Student: What are we starting from?

Tutor: A 65-residue minibinder against an Imm1 family immunity protein from Plantactinospora. All structures and binding effects here are computed, not measured.

Student: So these are the sequences.

Target: MTGKVTAYYLHEHGDGPVVVRTPGEMDRLIDDLLTQPFDNSVCTMYSSARPDRPNGFPDHEFAVAVNLEDAVGGLWFTGDGASWYTLGGPSRHDQVFYYYMESERDFPHDSEIPLDLVRQAAQEFLVTGGQRPTCVSWQRMPPSDLA

Starting binder: MKVILQHLGKKYEFDSSKSPEEIAKEALEIIKEAGSPYSIYAFYEYDDGKKEKEVYELVKEKLNQ

Here is the predicted structure of the unmutated complex.
């Protein structure tokens, strides 16, 4: 079934993540993320419905970035042998960046999507048990030296 | 002084006497094993964040080649 999502967007979540089990809880998490200073504008999420890899790490990572002032966000997904950022419309800014636990994270300039799609995608990630959301458009990123 | 990388509640302590380049190399091995580059960062327990930022920027450069 859906399982639960564990989420990290503040330093203290390293000692205990936020746990999300329902779409309503996911919307409240996004609301809370939107209230944080922009230095904490990225949340990473993991679904318990997906098995860990043999090395003990998750087989996926889903990141949600939000910007309350512009009413947009951006998504990152890695898993299933590839990595993606959302593909949004033409950029309104020369640079797009967010902050994960006070550390800068660059997003493609054309990756931003409306917040209502961010919420819809996060709910889909939860209810599908950690599948890459289908309600948004994606751009596949080139392979990295990580492999 | 400590340099700490935190990922999914796990903390990885690095020898703070090492150069940012050496620490970044060690962190990249953890990132390679984890497969989750955007959730990983280093920070210093006793630092004003400058060395942490240097380590992070070196890691980001290697990931974005």
């Amino acid at each position: 079934m859906t399982g639960k999502v564990t989420a990290y967007y503040l330093h203290e979540h390293g000692d205990g993540p936020v746990v999300v089990r329902t779409p309503g809880e996911m919307d409240r998490l996004i609301d809370d993320l939107l209230t944080q200073p922009f230095d904490n504008s990225v949340c990473t999420m993991y679904s318990s419905a997906r098995p860990d890899r043999p090395n003990g790490f998750p087989d996926h990572e889903f990141a949600v970035a939000v910007n309350l002032e512009d009413a947009v966000g951006g998504l990152w997904f890695t898993g299933d042998g590839a990595s993606w950022y959302t593909l949004g419309g033409p950029s309104r800014h020369d640079q797009v960046f967010y902050y994960y636990m006070e550390s800068e994270r660059d997003f493609p300039h054309d990756s931003e999507i409306p917040l209502d799609l961010v919420r819809q995608a996060a709910q889909e990630f939860l209810v599908t048990g950690g599948q890459r959301p289908t309600c948004v458009s994606w751009q596949r990123m080139p392979p990295s030296d990580l492999a | 002084m400590k340099v700490i990388l935190q990922h999914l509640g796990k903390k990885y302590e690095f020898d703070s006497s090492k150069s940012p380049e050496e620490i970044a190399k060690e962190a990249l091995e953890i990132i390679k094993e984890a497969g989750s580059p955007y959730s990983i960062y280093a920070f210093y327990e006793y630092d004003d964040g400058k060395k942490e930022k240097e380590v992070y920027e070196l890691v980001k450069e290697k990931l974005n080649q």

How does the binder sit?

Tutor: Its H7, L8, E33 and A34 meet a target patch formed by Y46, R53, N55, F57 and P58. Its loop residues P37 and Y38 lie against target L146 and W76. Its second helix reaches target E104 and R105 through Y56, and D106 through K60.

Student: The first trial is Q6→N, in strand 1.

Tutor: It is predicted to destabilize the complex. Glutamine only grazes target H11 and G14, and the shorter amide leaves no reliable placement. Reach may matter, but such faint contacts explain little.

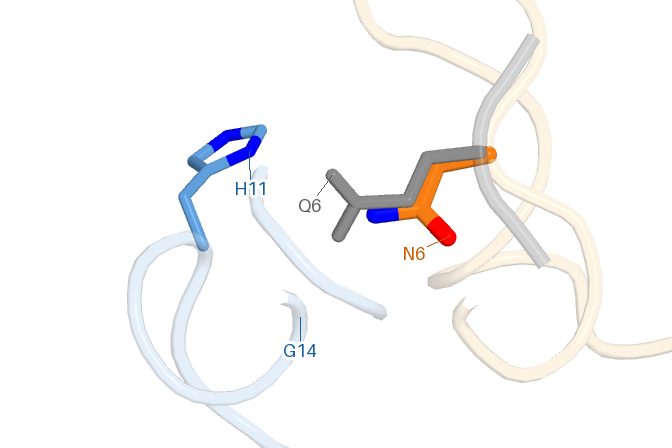
Q6→N, overlaid on the earlier pose near target H11 and G14, with the old side chain gray, the new one orange and target residues blue. Throughout, dashed lines are the polar contacts of just the one model drawn; the text goes by what most predictions agree on, which may be fewer bonds.

Student: What about G35→E, in the loop after helix 1?

Tutor: This scores above the start and becomes the current lead. Glycine hardly meets target R53, whereas glutamate hydrogen-bonds to it through the backbone, perhaps because the loop is less flexible. Binder K10 also replaces E33 against target F57.

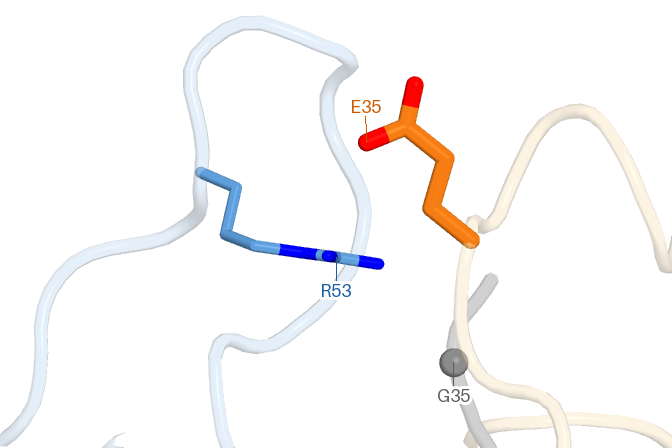
G35→E beside target R53.

Student: And F43→V, in strand 3?

Tutor: It scores far below the current lead, with no dependable pose. The ring only brushes target S103, so lost contacts don't explain the drop.

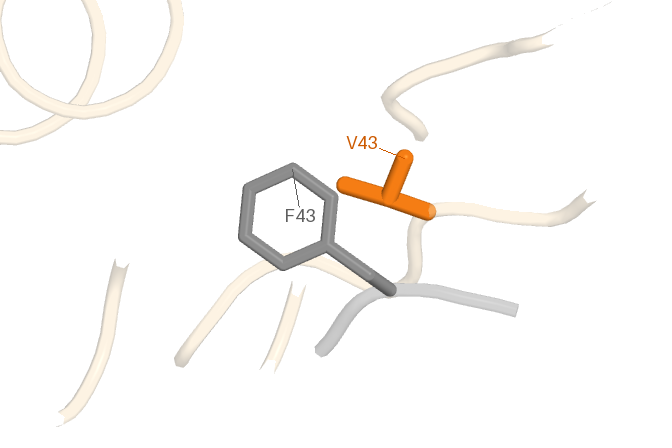
Close-up of F43→V.

Student: Next is Q6→M + A34→V + A42→I, in strand 1, helix 1 and strand 3.

Tutor: Together they are predicted to destabilize the complex greatly, leaving its arrangement uncertain. The original residues rest against target M101, F57 and Y100, respectively. Branched side chains may crowd the alanine sites, but no swap can be singled out.

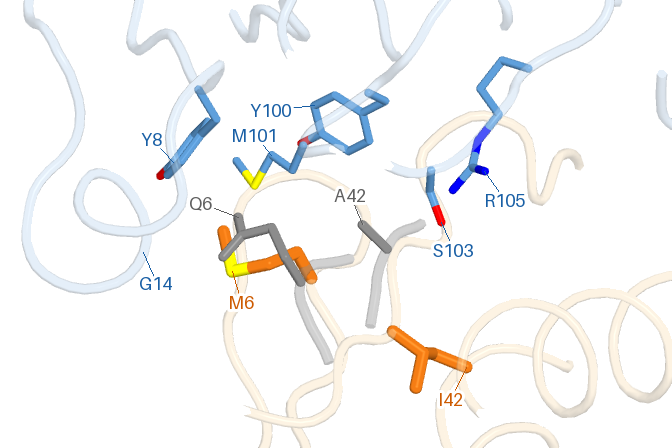
Q6→M and A42→I, with target Y8, G14, Y100, M101, S103 and R105.

Student: How does the loop take P37→L + I40→F?

Tutor: The pair scores below the current lead, despite added contacts. Leucine settles against target S144 and L146. Phenylalanine keeps isoleucine's contacts with target T44, W76, Y100 and R105 and adds V42, A63 and F107. Crowding or the loss of proline's rigidity may outweigh that.

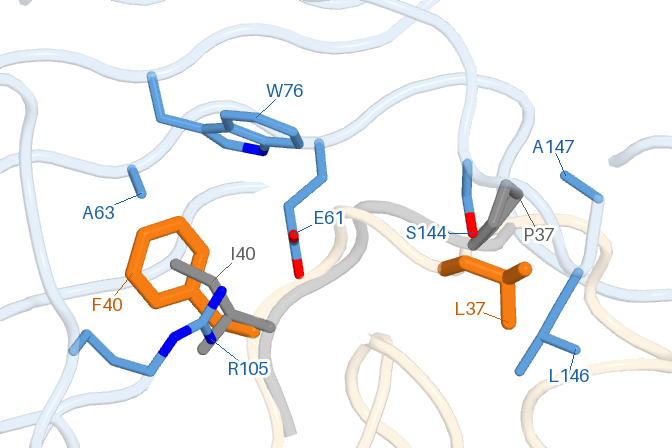
P37→L + I40→F, with target E61, A63, W76, R105, S144 and L146.

Student: And S39→V, in the same loop?

Tutor: The swap is predicted to destabilize the complex. Serine lies loosely near target E61, W76 and T78. Valine gains a backbone hydrogen bond to target R105, but binder I40 loses that residue, and binder K10 loses target G56 and F57. A larger side chain may shift the loop.

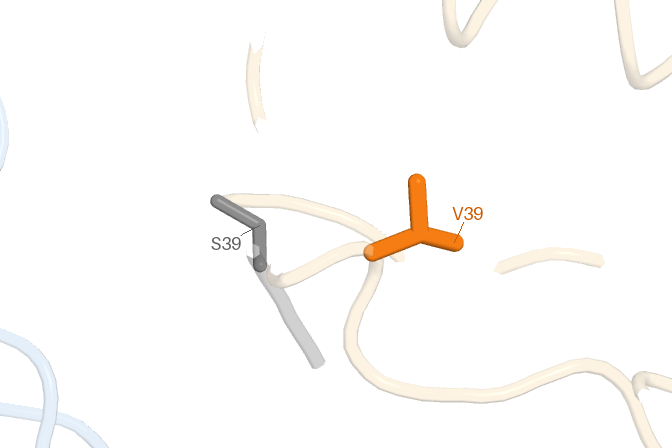
S39→V, with the old binder overlaid on the new pose.

Student: What does A34→S do at the end of helix 1?

Tutor: It is predicted to stabilize the complex, giving a new current lead. Serine keeps alanine's contacts with target R53 and F57 and adds a backbone hydrogen bond to N55. Binder S36 and F43 gain bonds to target R53 and S103, while S39 replaces Y41 at target R105. A small polar residue seems to suit this polar edge.

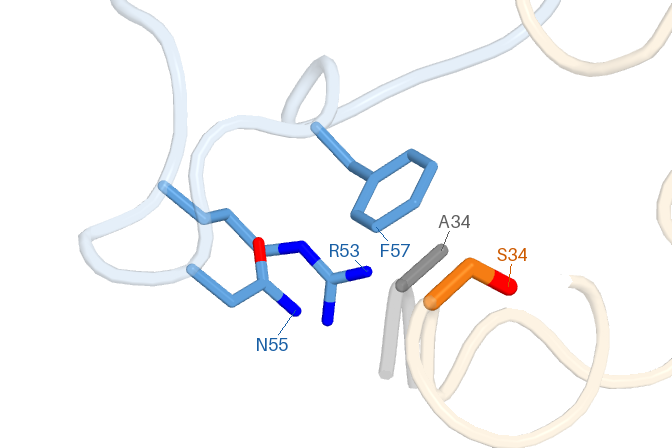
A34→S, with target R53, N55 and F57.

Student: Then S36→Q, in the loop?

Tutor: That scores below the current lead. Serine's hydrogen bond to target R53 gives way to glancing contacts, and binder S39 loses its bond to target R105. A new salt bridge from binder E35 to target R53 apparently doesn't compensate.

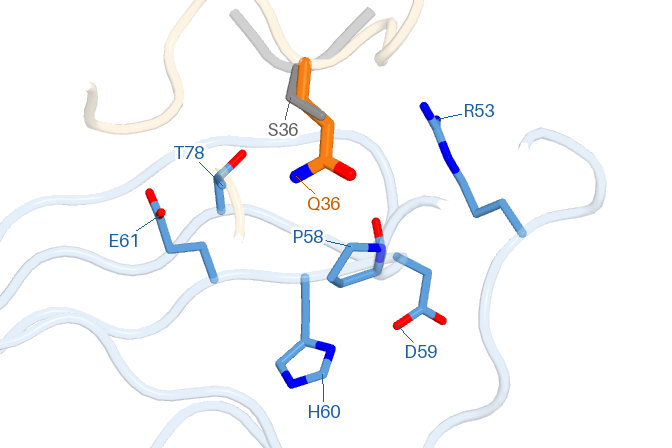
S36→Q, with target R53, P58, D59, H60, E61 and T78.

Student: What about L8→G + E33→F, in the first loop and helix 1?

Tutor: Destabilization is predicted. Phenylalanine adds packing against target N55 and F57, but glycine gives up leucine's close fit with F57, P58 and E61. Binder S34 and E35 also lose backbone bonds to target N55 and R53. Either swap could be responsible.

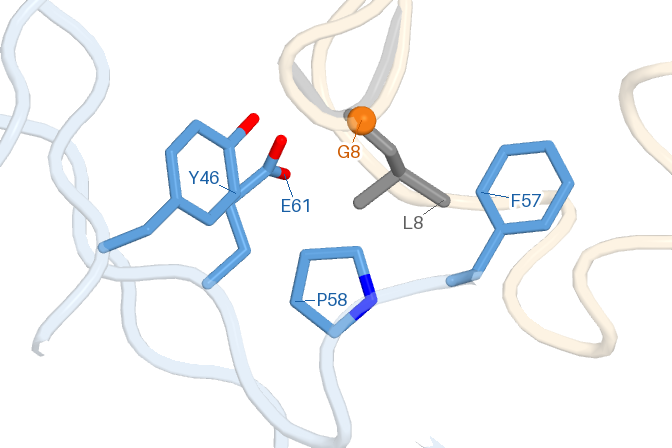
L8→G, with target Y46, F57, P58 and E61.

Student: Now Y41→I + Y46→E, in the loop and strand 3.

Tutor: They score above the current lead and are both carried forward. Binder position 41 skims target Y100 and S103 before and after, and position 46 has no lasting contact. Binder I40 gains target A63, but other contacts disappear, so the reason is unclear.

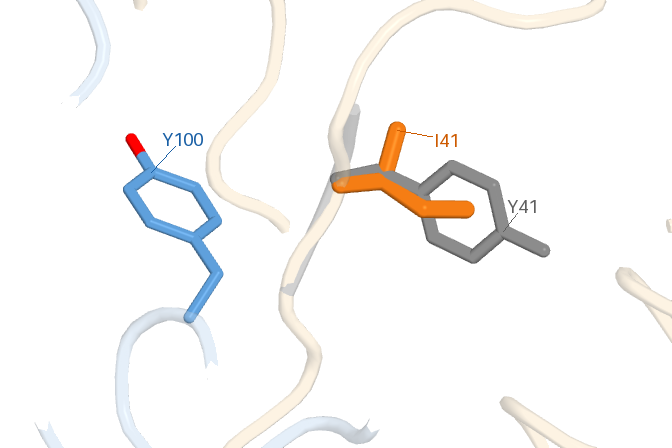
Y41→I beside target Y100.

Student: And S36→Q + Y38→G + F43→V, across that loop and strand?

Tutor: The combination is predicted to stabilize the complex and becomes the current lead. Binder S36 was by now only brushing target R53, and glutamine bonds to the backbone of target D59. Glycine gives up tyrosine's contacts with target W76 and D145 to A147 but keeps the backbone bond to R105. Valine keeps the one to target S103. Both S36→Q and F43→V scored lower alone on earlier designs, so context matters. Perhaps glycine lets the loop resettle.

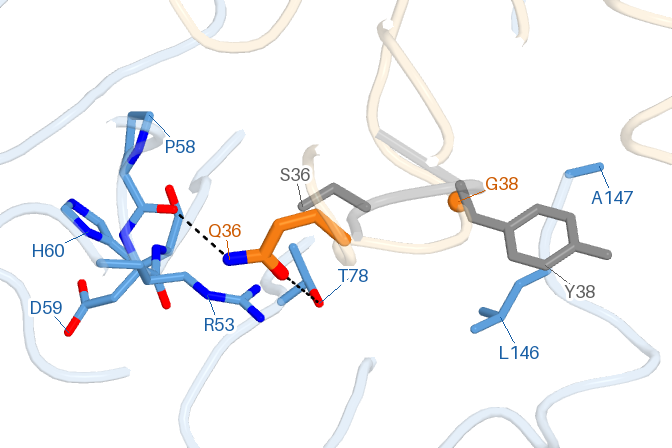
Y38→G and S36→Q, with target R53, D59, H60, T78, L146 and A147.

Student: What does Y12→F do in strand 2?

Tutor: It scores below the current lead. Without the hydroxyl, the ring sits more snugly against target F57, but binder K11 and I40 lose packing with target D15 and E61. Those losses may dominate.

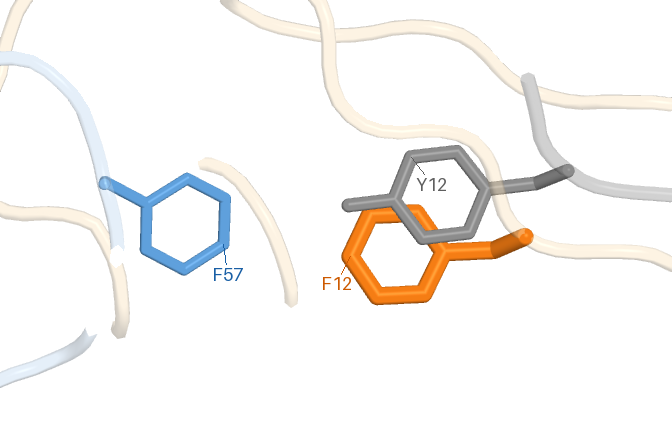
Y12→F beside target F57.

Student: And K10→D + S39→Q, in strand 2 and the loop?

Tutor: A large destabilization is predicted, with no trustworthy pose. Lysine lies along target F57 and bonds to the G56 backbone, which short, acidic aspartate is unlikely to match. Glutamine may also disturb serine's backbone bond to target R105.

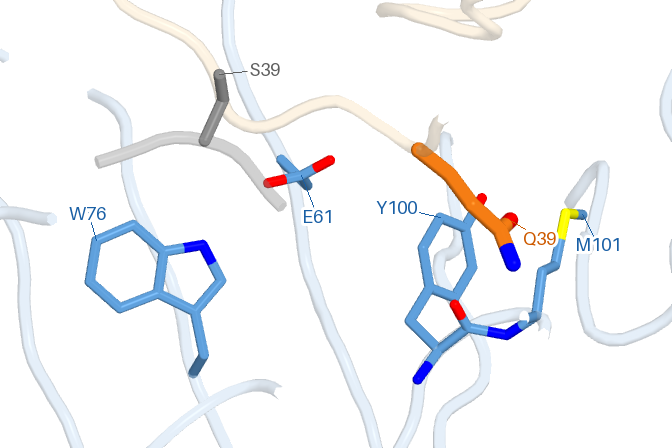
S39→Q, overlaid on the earlier pose, with target E61, W76, Y100 and M101.

Student: Next is K11→R + Y56→I, in strand 2 and helix 2.

Tutor: This falls far below the current lead. Arginine bonds to the backbone of target H11 but drops lysine's salt bridge to D15. Isoleucine loses tyrosine's packing on target S103 and E104 and its bond to the E104 backbone. Both losses plausibly contribute.

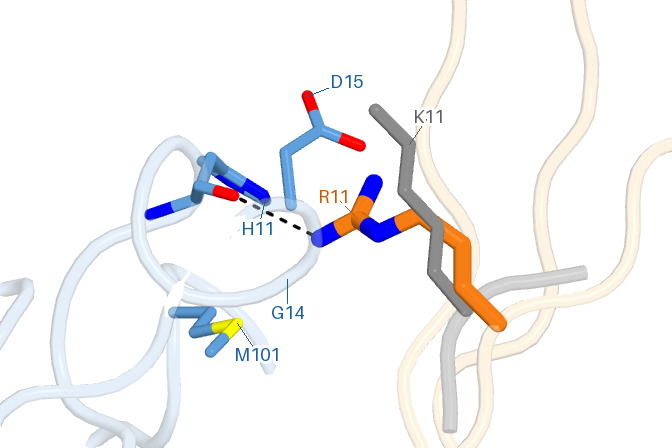
K11→R, with target H11, G14, D15 and M101.

Student: What about the binder's E61→K, in helix 2?

Tutor: It scores about level, so the current lead stays. Neither side chain holds a target contact, which may be why the charge reversal is tolerated.

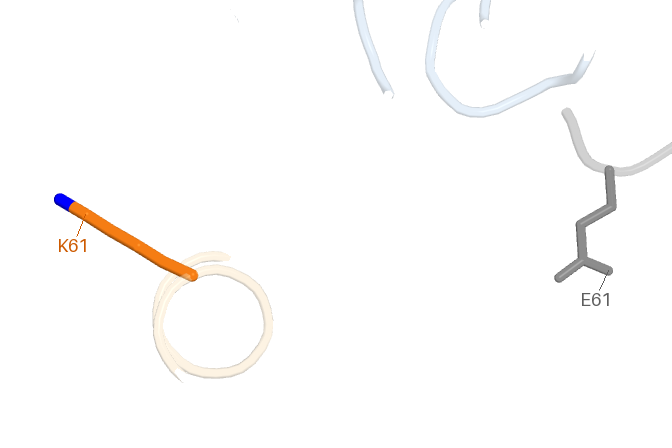
Binder E61→K, with the old binder overlaid on the new pose.

Student: And P20→V + K50→E + N64→S, in helix 1, a loop and helix 2?

Tutor: They are predicted to destabilize the complex sharply. None engages the target consistently, before or after, so contacts offer no explanation.

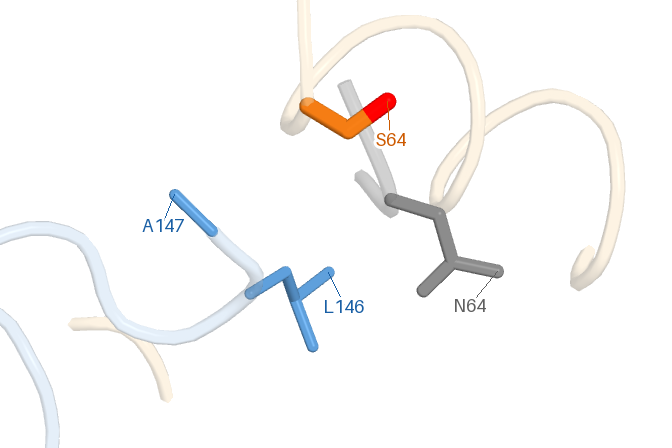
N64→S, with target L146 and A147.

Student: How about K25→Q + K60→R + K62→L, on the helices?

Tutor: The predicted stability is essentially unchanged, and they aren't kept. Only K60 was even grazing the target, at E104 and D106, and none of the replacements makes lasting contact.

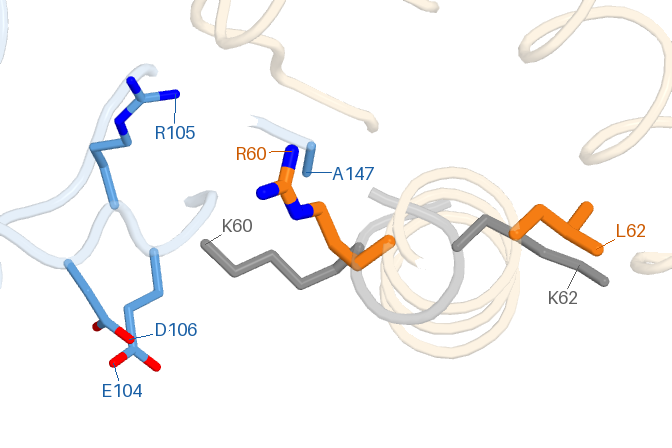
K60→R and K62→L, with target E104, R105, D106 and A147.

Student: Then E33→Q + S34→T, in helix 1?

Tutor: These score below the current lead. Both positions lose their backbone bonds to target N55, and binder E35 loses its salt bridge to target R53. Threonine's extra methyl may crowd the site, though glutamine could contribute too.

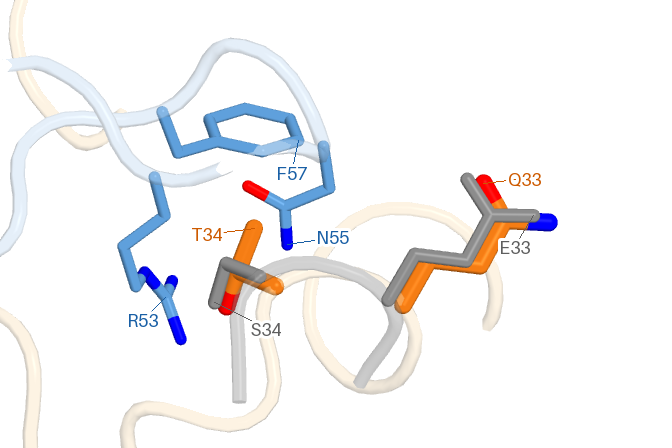
E33→Q + S34→T, with target R53, N55 and F57.

Student: And E29→K, in the same helix?

Tutor: It is predicted to destabilize the complex strongly. Neither residue stays in touch with the target, yet binder Q6, K11 and G38 lose contacts with target Y100, D15 and R105. The charge reversal may act indirectly.

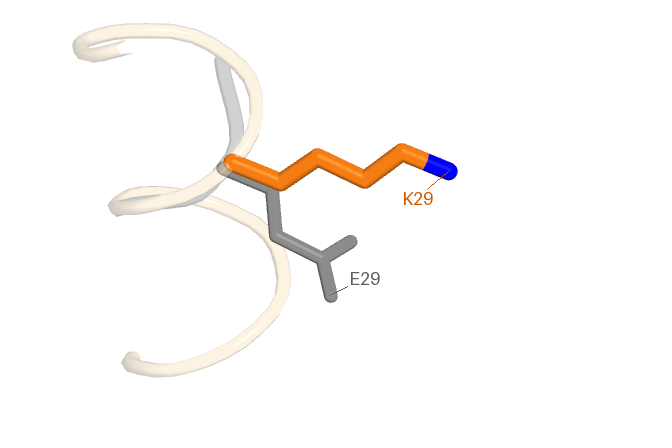
Close-up of E29→K.

Student: Which design comes out best?

Tutor: The one carrying A34→S + G35→E + S36→Q + Y38→G + Y41→I + F43→V + Y46→E. It scores far above the start, with a confidently predicted interface.

Final binder: MKVILQHLGKKYEFDSSKSPEEIAKEALEIIKESEQPGSIIAVYEEDDGKKEKEVYELVKEKLNQ

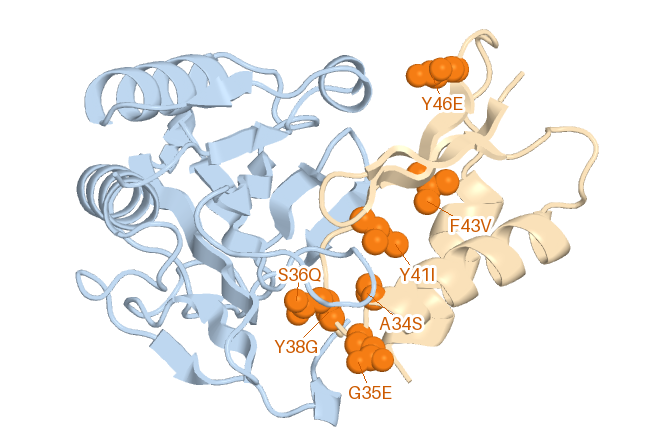
The final complex, with the target pale blue, the binder pale orange and side chains changed from the start as orange spheres.

Student: So what does this target want from a binder?

Tutor: The predictions favor a segment that offers backbone hydrogen bonds: binder positions 33 to 35 to target N55 and R53, 38 and 39 to R105, 40 to E61, and 43 to S103. They favor small residues at binder 34 and 39, glutamate at 35 to pair with target R53, and an aliphatic I40 against target T44, W76 and Y100.

Around that segment, the best model has binder L8 and K10 against target F57, Q6 and A42 against Y100 and M101, K11 paired with D15, and Y56 on E104. Most of these were changed only in combination, so their individual importance is uncertain.

The predictions argue against enlarging binder S34, S39 or I40 just to add contacts, shortening Q6, or assuming that a residue away from the interface, such as E29, is free to change.